Fitting a nanobody to the strand and helix of PqqD

A phenylalanine sits at the heart of this site, on an exposed strand beside a helix. The target is coenzyme PQQ synthesis protein D (PqqD) from Actinomycetes, and the binder is a 120-residue nanobody. All structures and outcomes here come from computation, and none was measured by experiment.

Target sequence: MTFALSPDVSITDVGDGMVLLDERGGRYFQLNETGALVLRRVLAGVAVDAVVAELRDRHPDAAGRVADDVSGIIDSLCAAEVVVR

Starting nanobody: QVQLQESGGGLVQAGGSLRLSCAASGSISGLLKVDWDRQAPGKQRELVATILNPNMLAYADSVKGRFTISRDNAKNTVYLQMNSLKPEDTAVYYCNAASRTSGPRSDNYWGQGTQVTVSS

Folding the sequences together gives this model.
């Protein structure tokens, strides 16, 4: 599954996270470190399962909720038309 | 079935602050996201803020840097902290929630709304 950033969306790195500006929709999005990591990986073509595995390694105490968090971040980005798959 | 109830609205002077609460009754374990919308007199309802989880938040450009959405899972409550309020923020504020499989936002669970009035 391949994801691409929508044409009118720009990314600004902010600390370990990022801000996305959707100029067409007049909205902005704040992603923390985890959200930003997910977005960077999927835009680079990394498989979602591999992103989940990476985050489980980084956060073993949260491993049980990582898959849902990753799926939720991706679904929200797609529903907001910030990314397309 | 989930029921949502907004509270915390009221009259405030420009520059002031309010915190809105959206309390859920019933089970929210299947909810994917919670939105705050607002509707000013004579205007279309607009999406103001979204929280899926602490990893991703969304805001309308018109509230940039002034509003913060948050969630307290232990209380089944979502908050909207509104700072530096302006008269143009005057509206009825609604919370609404979607499950993982929700269709259009009209099918979300919607609260009754709470009035926010910002005087100049």
């Amino acid at each position: 599954m391949t994801f691409a950033l929508s044409p009118d969306v720009s990314i600004t790195d902010v600390g370990d996270g990022m801000v996305l500006l959707d100029e067409r929709g007049g909205r902005y999005f704040q992603l923390n470190e985890t959200g930003a990591l997910v977005l960077r990986r999927v835009l680079a073509g990394v498989a979602v399962d591999a992103v989940v595995a990476e985050l489980r390694d980084r956060h073993p105490d949260a491993a049980g909720r990582v898959a849902d968090d990753v799926s939720g971040i991706i679904d929200s980005l797609c529903a907001a038309e910030v990314v397309v798959r | 079935q989930v029921q949502l109830q907004e509270s915390g609205g009221g009259l405030v002077q420009a520059g002031g602050s309010l915190r809105l609460s959206c309390a859920a009754s019933g089970s929210i374990s299947g909810l994917l996201k919670v939105d705050w919308d607002r509707q000013a007199p004579g205007k279309q309802r607009e999406l103001v803020a979204t929280i899926l989880n602490p990893n991703m938040l969304a805001y309308a450009d018109s509230v940039k840097g002034r509003f913060t959405i948050s969630r307290d899972n232990a209380k089944n409550t979502v908050y909207l902290q509104m700072n530096s309020l302006k008269p143009e923020d005057t509206a009825v504020y609604y919370c609404n929630a979607a499950s993982r499989t929700s269709g259009p936002r009209s099918d979300n669970y919607w609260g009754q709304g709470t009035q926010v009035t910002v005087s100049s």

Numbering runs sequentially along each chain, without an antibody scheme. That phenylalanine is the target's F29. The binder's CDR2 lies along its strand, with N55, L57 and Y59 forming backbone hydrogen bonds to target N32, Q30 and Y28. Binder M56 and A58 lean on F29, while framework D61 bonds to target G26. Each candidate is made from the best design so far, the incumbent, and compared with it.

1. Predicted binding by the N53→F + P54→V + N55→H variant trails the incumbent's by a wide margin. In the incumbent, binder N53 grazes target D69 and I73, while P54 and N55 hydrogen-bond to target N32. The candidate cannot be placed reliably. Larger side chains may crowd this CDR2 turn, but no single change can be blamed.

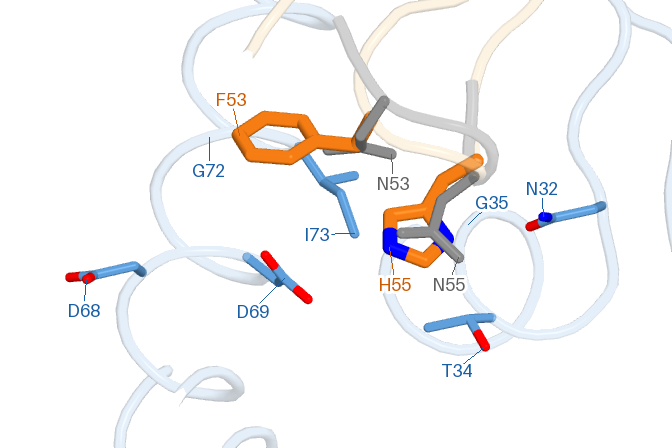
N55→H and N53→F near target N32, T34 and I73, with old side chains gray, new ones orange and target residues blue. Here and below, any dashes link polar atoms that lie close in one sampled model; the text counts only contacts that most of the models share.

2. If L52→V + N53→S + N55→R is engineered into this binder, the target is expected to find it a far looser partner. Binder L52 and N53 only brush the target's helix, whereas N55 nestles against target N32, T34 and I73. No dependable pose emerges. A long, charged arginine in that nook is a plausible but unproven culprit.

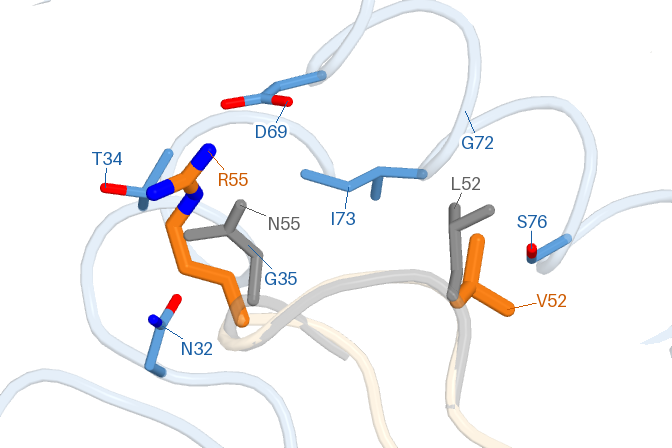
N55→R and L52→V near target N32, I73 and S76, with the variant laid onto the earlier design's pose.

3. With P54→V + L57→P, the binder likely ranks far below the incumbent, and its position on the target becomes uncertain. Binder L57 normally pairs its backbone with target Q30. Proline has no amide hydrogen to donate and fits strands poorly, so it could break that pairing, though replacing P54 may also unsettle the turn.

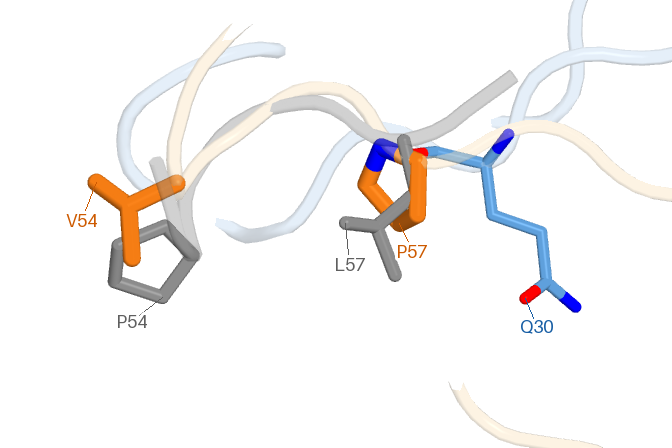
L57→P and P54→V, shown with target Q30.

4. Modelled binding by the L52→P + Y59→P variant falls well short of the incumbent's. Binder L52 contributes little contact, but Y59 bonds to the backbone of target Y28 and rests against Y28 and Q30. The candidate finds no convincing arrangement, plausibly because the prolines distort CDR2 and remove that ring.

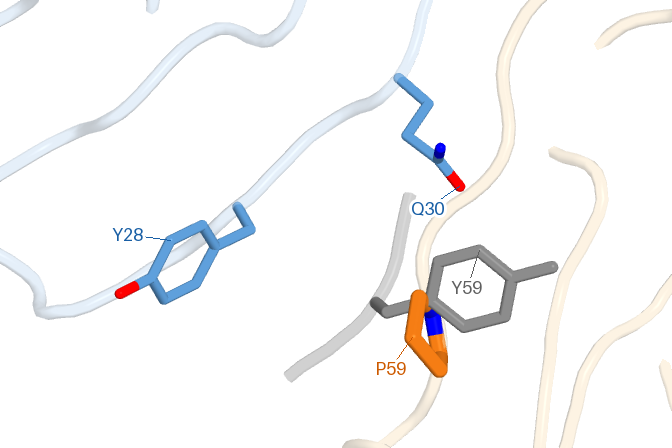
Y59→P beside target Y28 and Q30.

5. N55→Q is predicted to make the binder a looser partner. Glutamine keeps the amide and adds just one methylene, yet the fit against target N32, T34 and I73 gives way to an uncertain pose. Because this change stands alone, it suggests that reach matters at binder position 55.

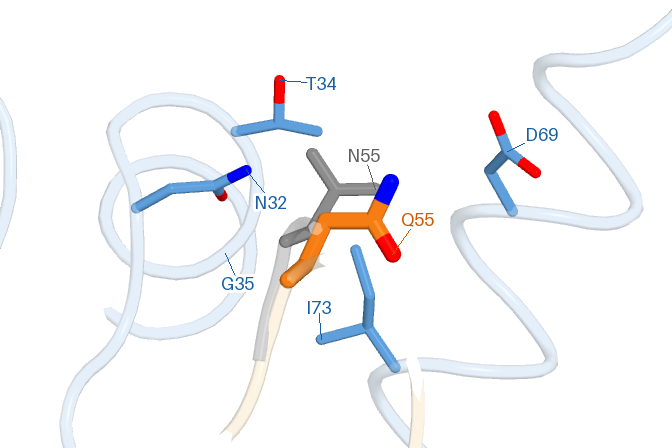
N55→Q among target N32, T34 and I73.

6. With L57→N + A58→F + Y59→L, the binder likely falls far below the incumbent. This rewrites the CDR2 stretch facing target Y28, F29 and Q30, and no trustworthy pose results. Phenylalanine may be too large where alanine meets F29, although the neighboring changes could matter as much.

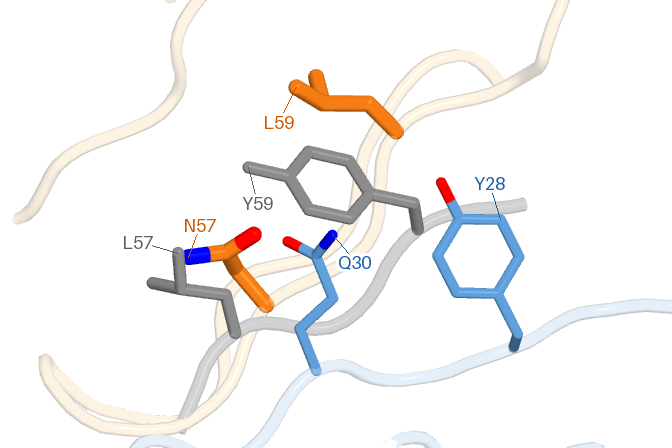
Y59→L and L57→N opposite target Y28 and Q30.

7. Computed binding by the M56→L variant resembles the incumbent's. Leucine touches the same target residues as methionine: F29, L31, S76 and L77. This largely greasy patch between strand and helix seems content with either medium-sized hydrophobic side chain. The incumbent keeps M56.

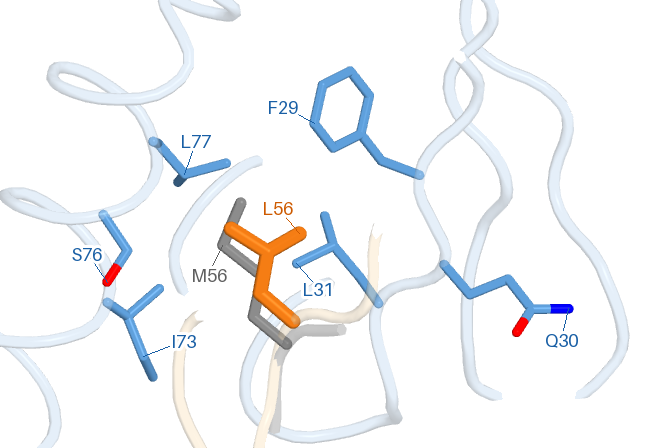
M56→L against target F29, L31, S76 and L77.

8. If L52→I + L57→F + Y59→D goes into the binder, the target should find it a looser partner. The pairing of binder positions 57 and 59 with target Q30 and Y28 can no longer be modelled with confidence. Aspartate is short and charged, probably a poor substitute for a ring lying against Y28, but its effect is not isolated.

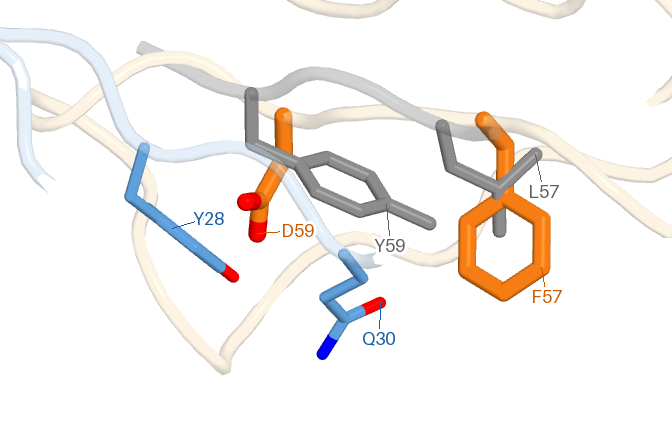
Y59→D and L57→F near target Y28 and Q30, with the variant laid onto the earlier design's pose.

9. With Y59→K, the binder likely ranks below the incumbent, and its placement is unclear. Lysine can make the same backbone bonds as tyrosine, which points to the side chain. A flexible, charged chain presumably covers target Y28 and Q30 less well than a flat ring.

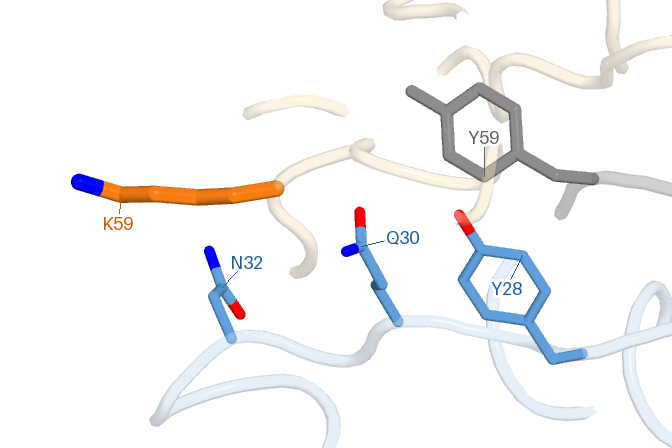
Y59→K near target Y28 and Q30, with the variant laid onto the earlier design's pose.

10. Predicted binding by the L57→A variant trails the incumbent's, again without a reliable pose. Binder L57 holds target Q30 through its backbone, which alanine shares, so the contacts do not explain the loss. Leucine may help keep CDR2 in strand shape.

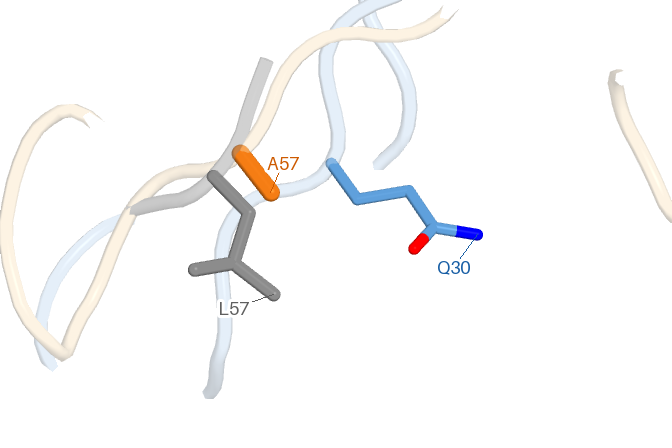
L57→A across from target Q30.

11. If N55→S + L57→Y + Y59→M is built in, the target is expected to find the binder a tighter partner. S55 retains asparagine's hydrogen bonding to target N32 and its contact with I73, while giving up T34. Y57 keeps the backbone bond to Q30 and also lies against that residue. M59 still bonds to Y28 but loses the ring's packing. Elsewhere, binder L52 reaches target F29 and N53 settles against I73, while D61 lets go of G26. Compact, polar serine may suit the turn, but the credit belongs to the set, and all three changes enter the new incumbent.

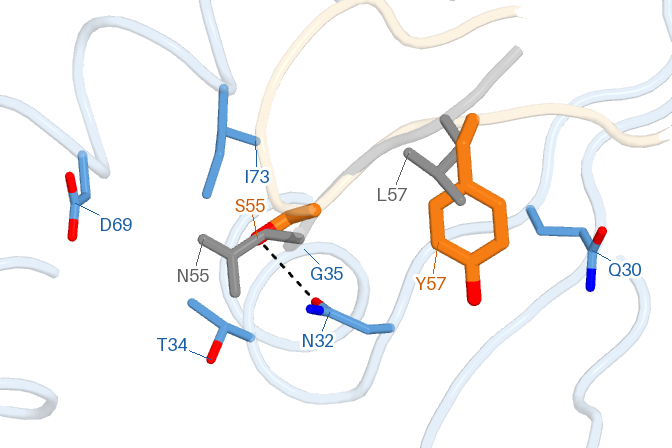
N55→S and L57→Y with target Q30, N32 and I73.

12. With Y57→V, the binder likely ranks far below this incumbent. Valine preserves the backbone bond and packing with target Q30, and binder M59 even gains contact with target Y28, so the contacts offer no explanation. Like the alanine result, this hints that position 57 needs a longer side chain. Y57 stays.

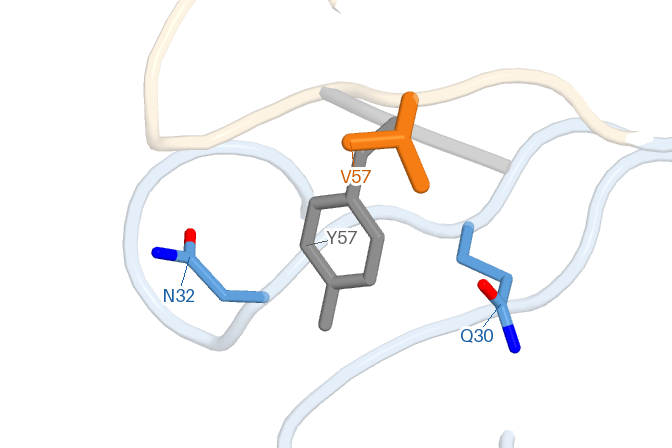
Y57→V beside target Q30 and N32.

13. Modelled binding by the R100→S variant is about level with the incumbent's. Neither side chain at this CDR3 position makes steady contact with the target, which probably explains the indifference. R100 is retained.

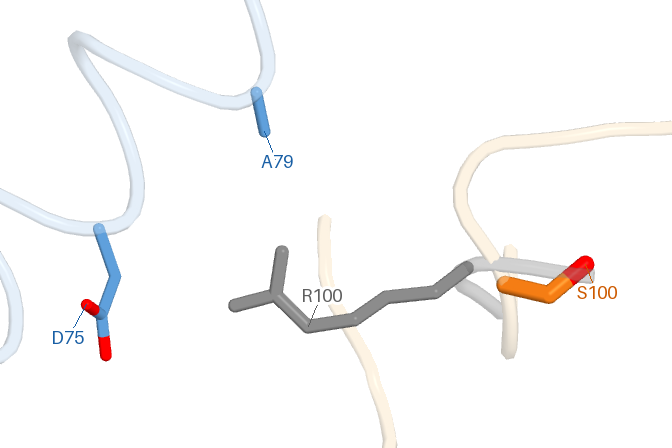
R100→S, shown with target D75 and A79.

14. L52→Y + M59→Y is predicted to give the target a far tighter partner. Binder L52 touches target F29 and S76; tyrosine keeps these, extends to A80 and hydrogen-bonds to R27. The restored Y59 pairs with the backbone of Y28 and covers Y28 and Q30. Binder D61 regains target G26 and R100 forms a salt bridge with target D75, while N53 and Y57 lose their packing against I73 and Q30. One ring appears to span strand and helix while the other secures the strand, though their shares cannot be separated. Both tyrosines join the incumbent.

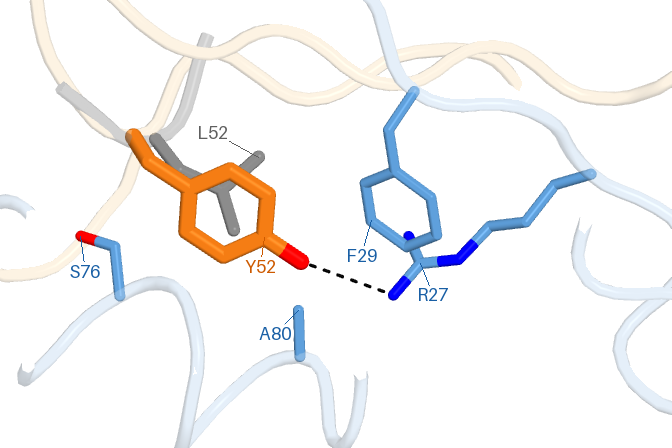
L52→Y among target R27, F29, S76 and A80.

15. With Y59→F, the binder likely ranks alongside the incumbent. Phenylalanine reproduces the backbone bond to target Y28 and the packing against Y28 and Q30, suggesting that the ring does the work and the hydroxyl is dispensable. Y59 remains.

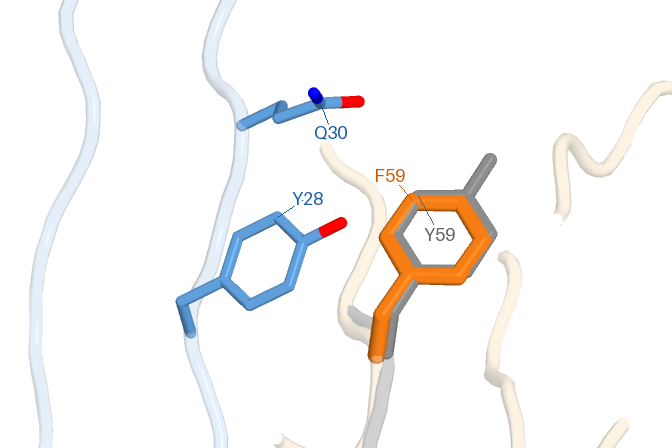
Y59→F against target Y28 and Q30.

16. Predicted binding by the Y57→L variant surpasses the incumbent's. Both residues make the same backbone bond to target Q30, so the contacts at this position do not account for the gain. Tyrosine had already lost its packing against Q30, and its bulk may have had little left to offer. L57 is carried forward.

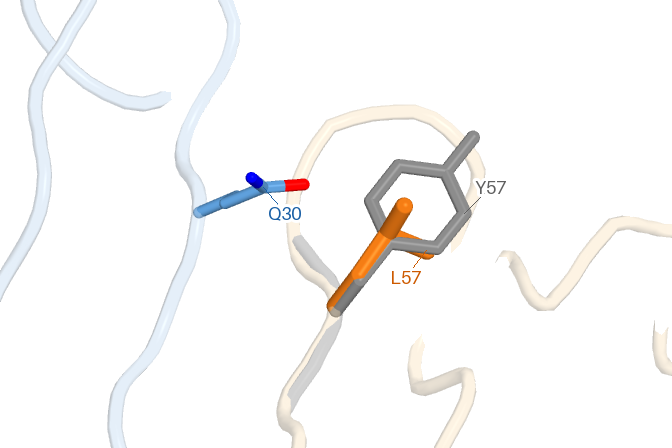
Y57→L opposite target Q30.

That last candidate is the best overall, with a confidently modelled interface and predicted binding far better than the start's. Since positions 57 and 59 have returned to their original residues, the net difference is just L52→Y + N55→S.

Final nanobody: QVQLQESGGGLVQAGGSLRLSCAASGSISGLLKVDWDRQAPGKQRELVATIYNPSMLAYADSVKGRFTISRDNAKNTVYLQMNSLKPEDTAVYYCNAASRTSGPRSDNYWGQGTQVTVSS

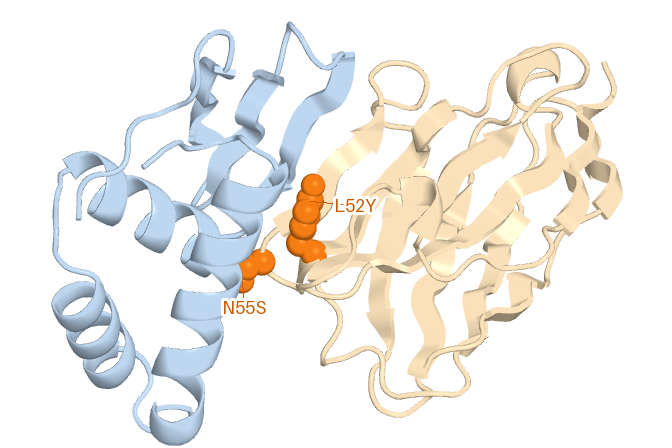
The final complex, with the target pale blue, the binder pale orange and side chains that differ from the start as orange spheres.

In this model, binder N53 hydrogen-bonds to target S76, and L32 in the binder's CDR1 touches target A79. The Y52 bond to R27 and the R100 salt bridge do not persist, so neither looks essential.

For this target, the predictions favor a binder strand paired with the backbone of target Y28, Q30 and N32, extended by framework D61 at target G26. At binder position 52, they favor a tyrosine spanning target F29, S76 and A80. Position 55 suits a short polar residue, such as serine, that can bond to N32. Position 56 takes methionine or leucine against F29 and L77, and leucine is preferred at 57. Position 58 carries a small alanine beside F29, and 59 does well with tyrosine or phenylalanine over Y28 and Q30.

The predictions disfavor glutamine at 55, alanine or valine at 57, and lysine at 59. Prolines introduced into the paired strand, histidine or arginine at 55, and a bulky residue at 58 also look risky, although these appear only alongside other changes.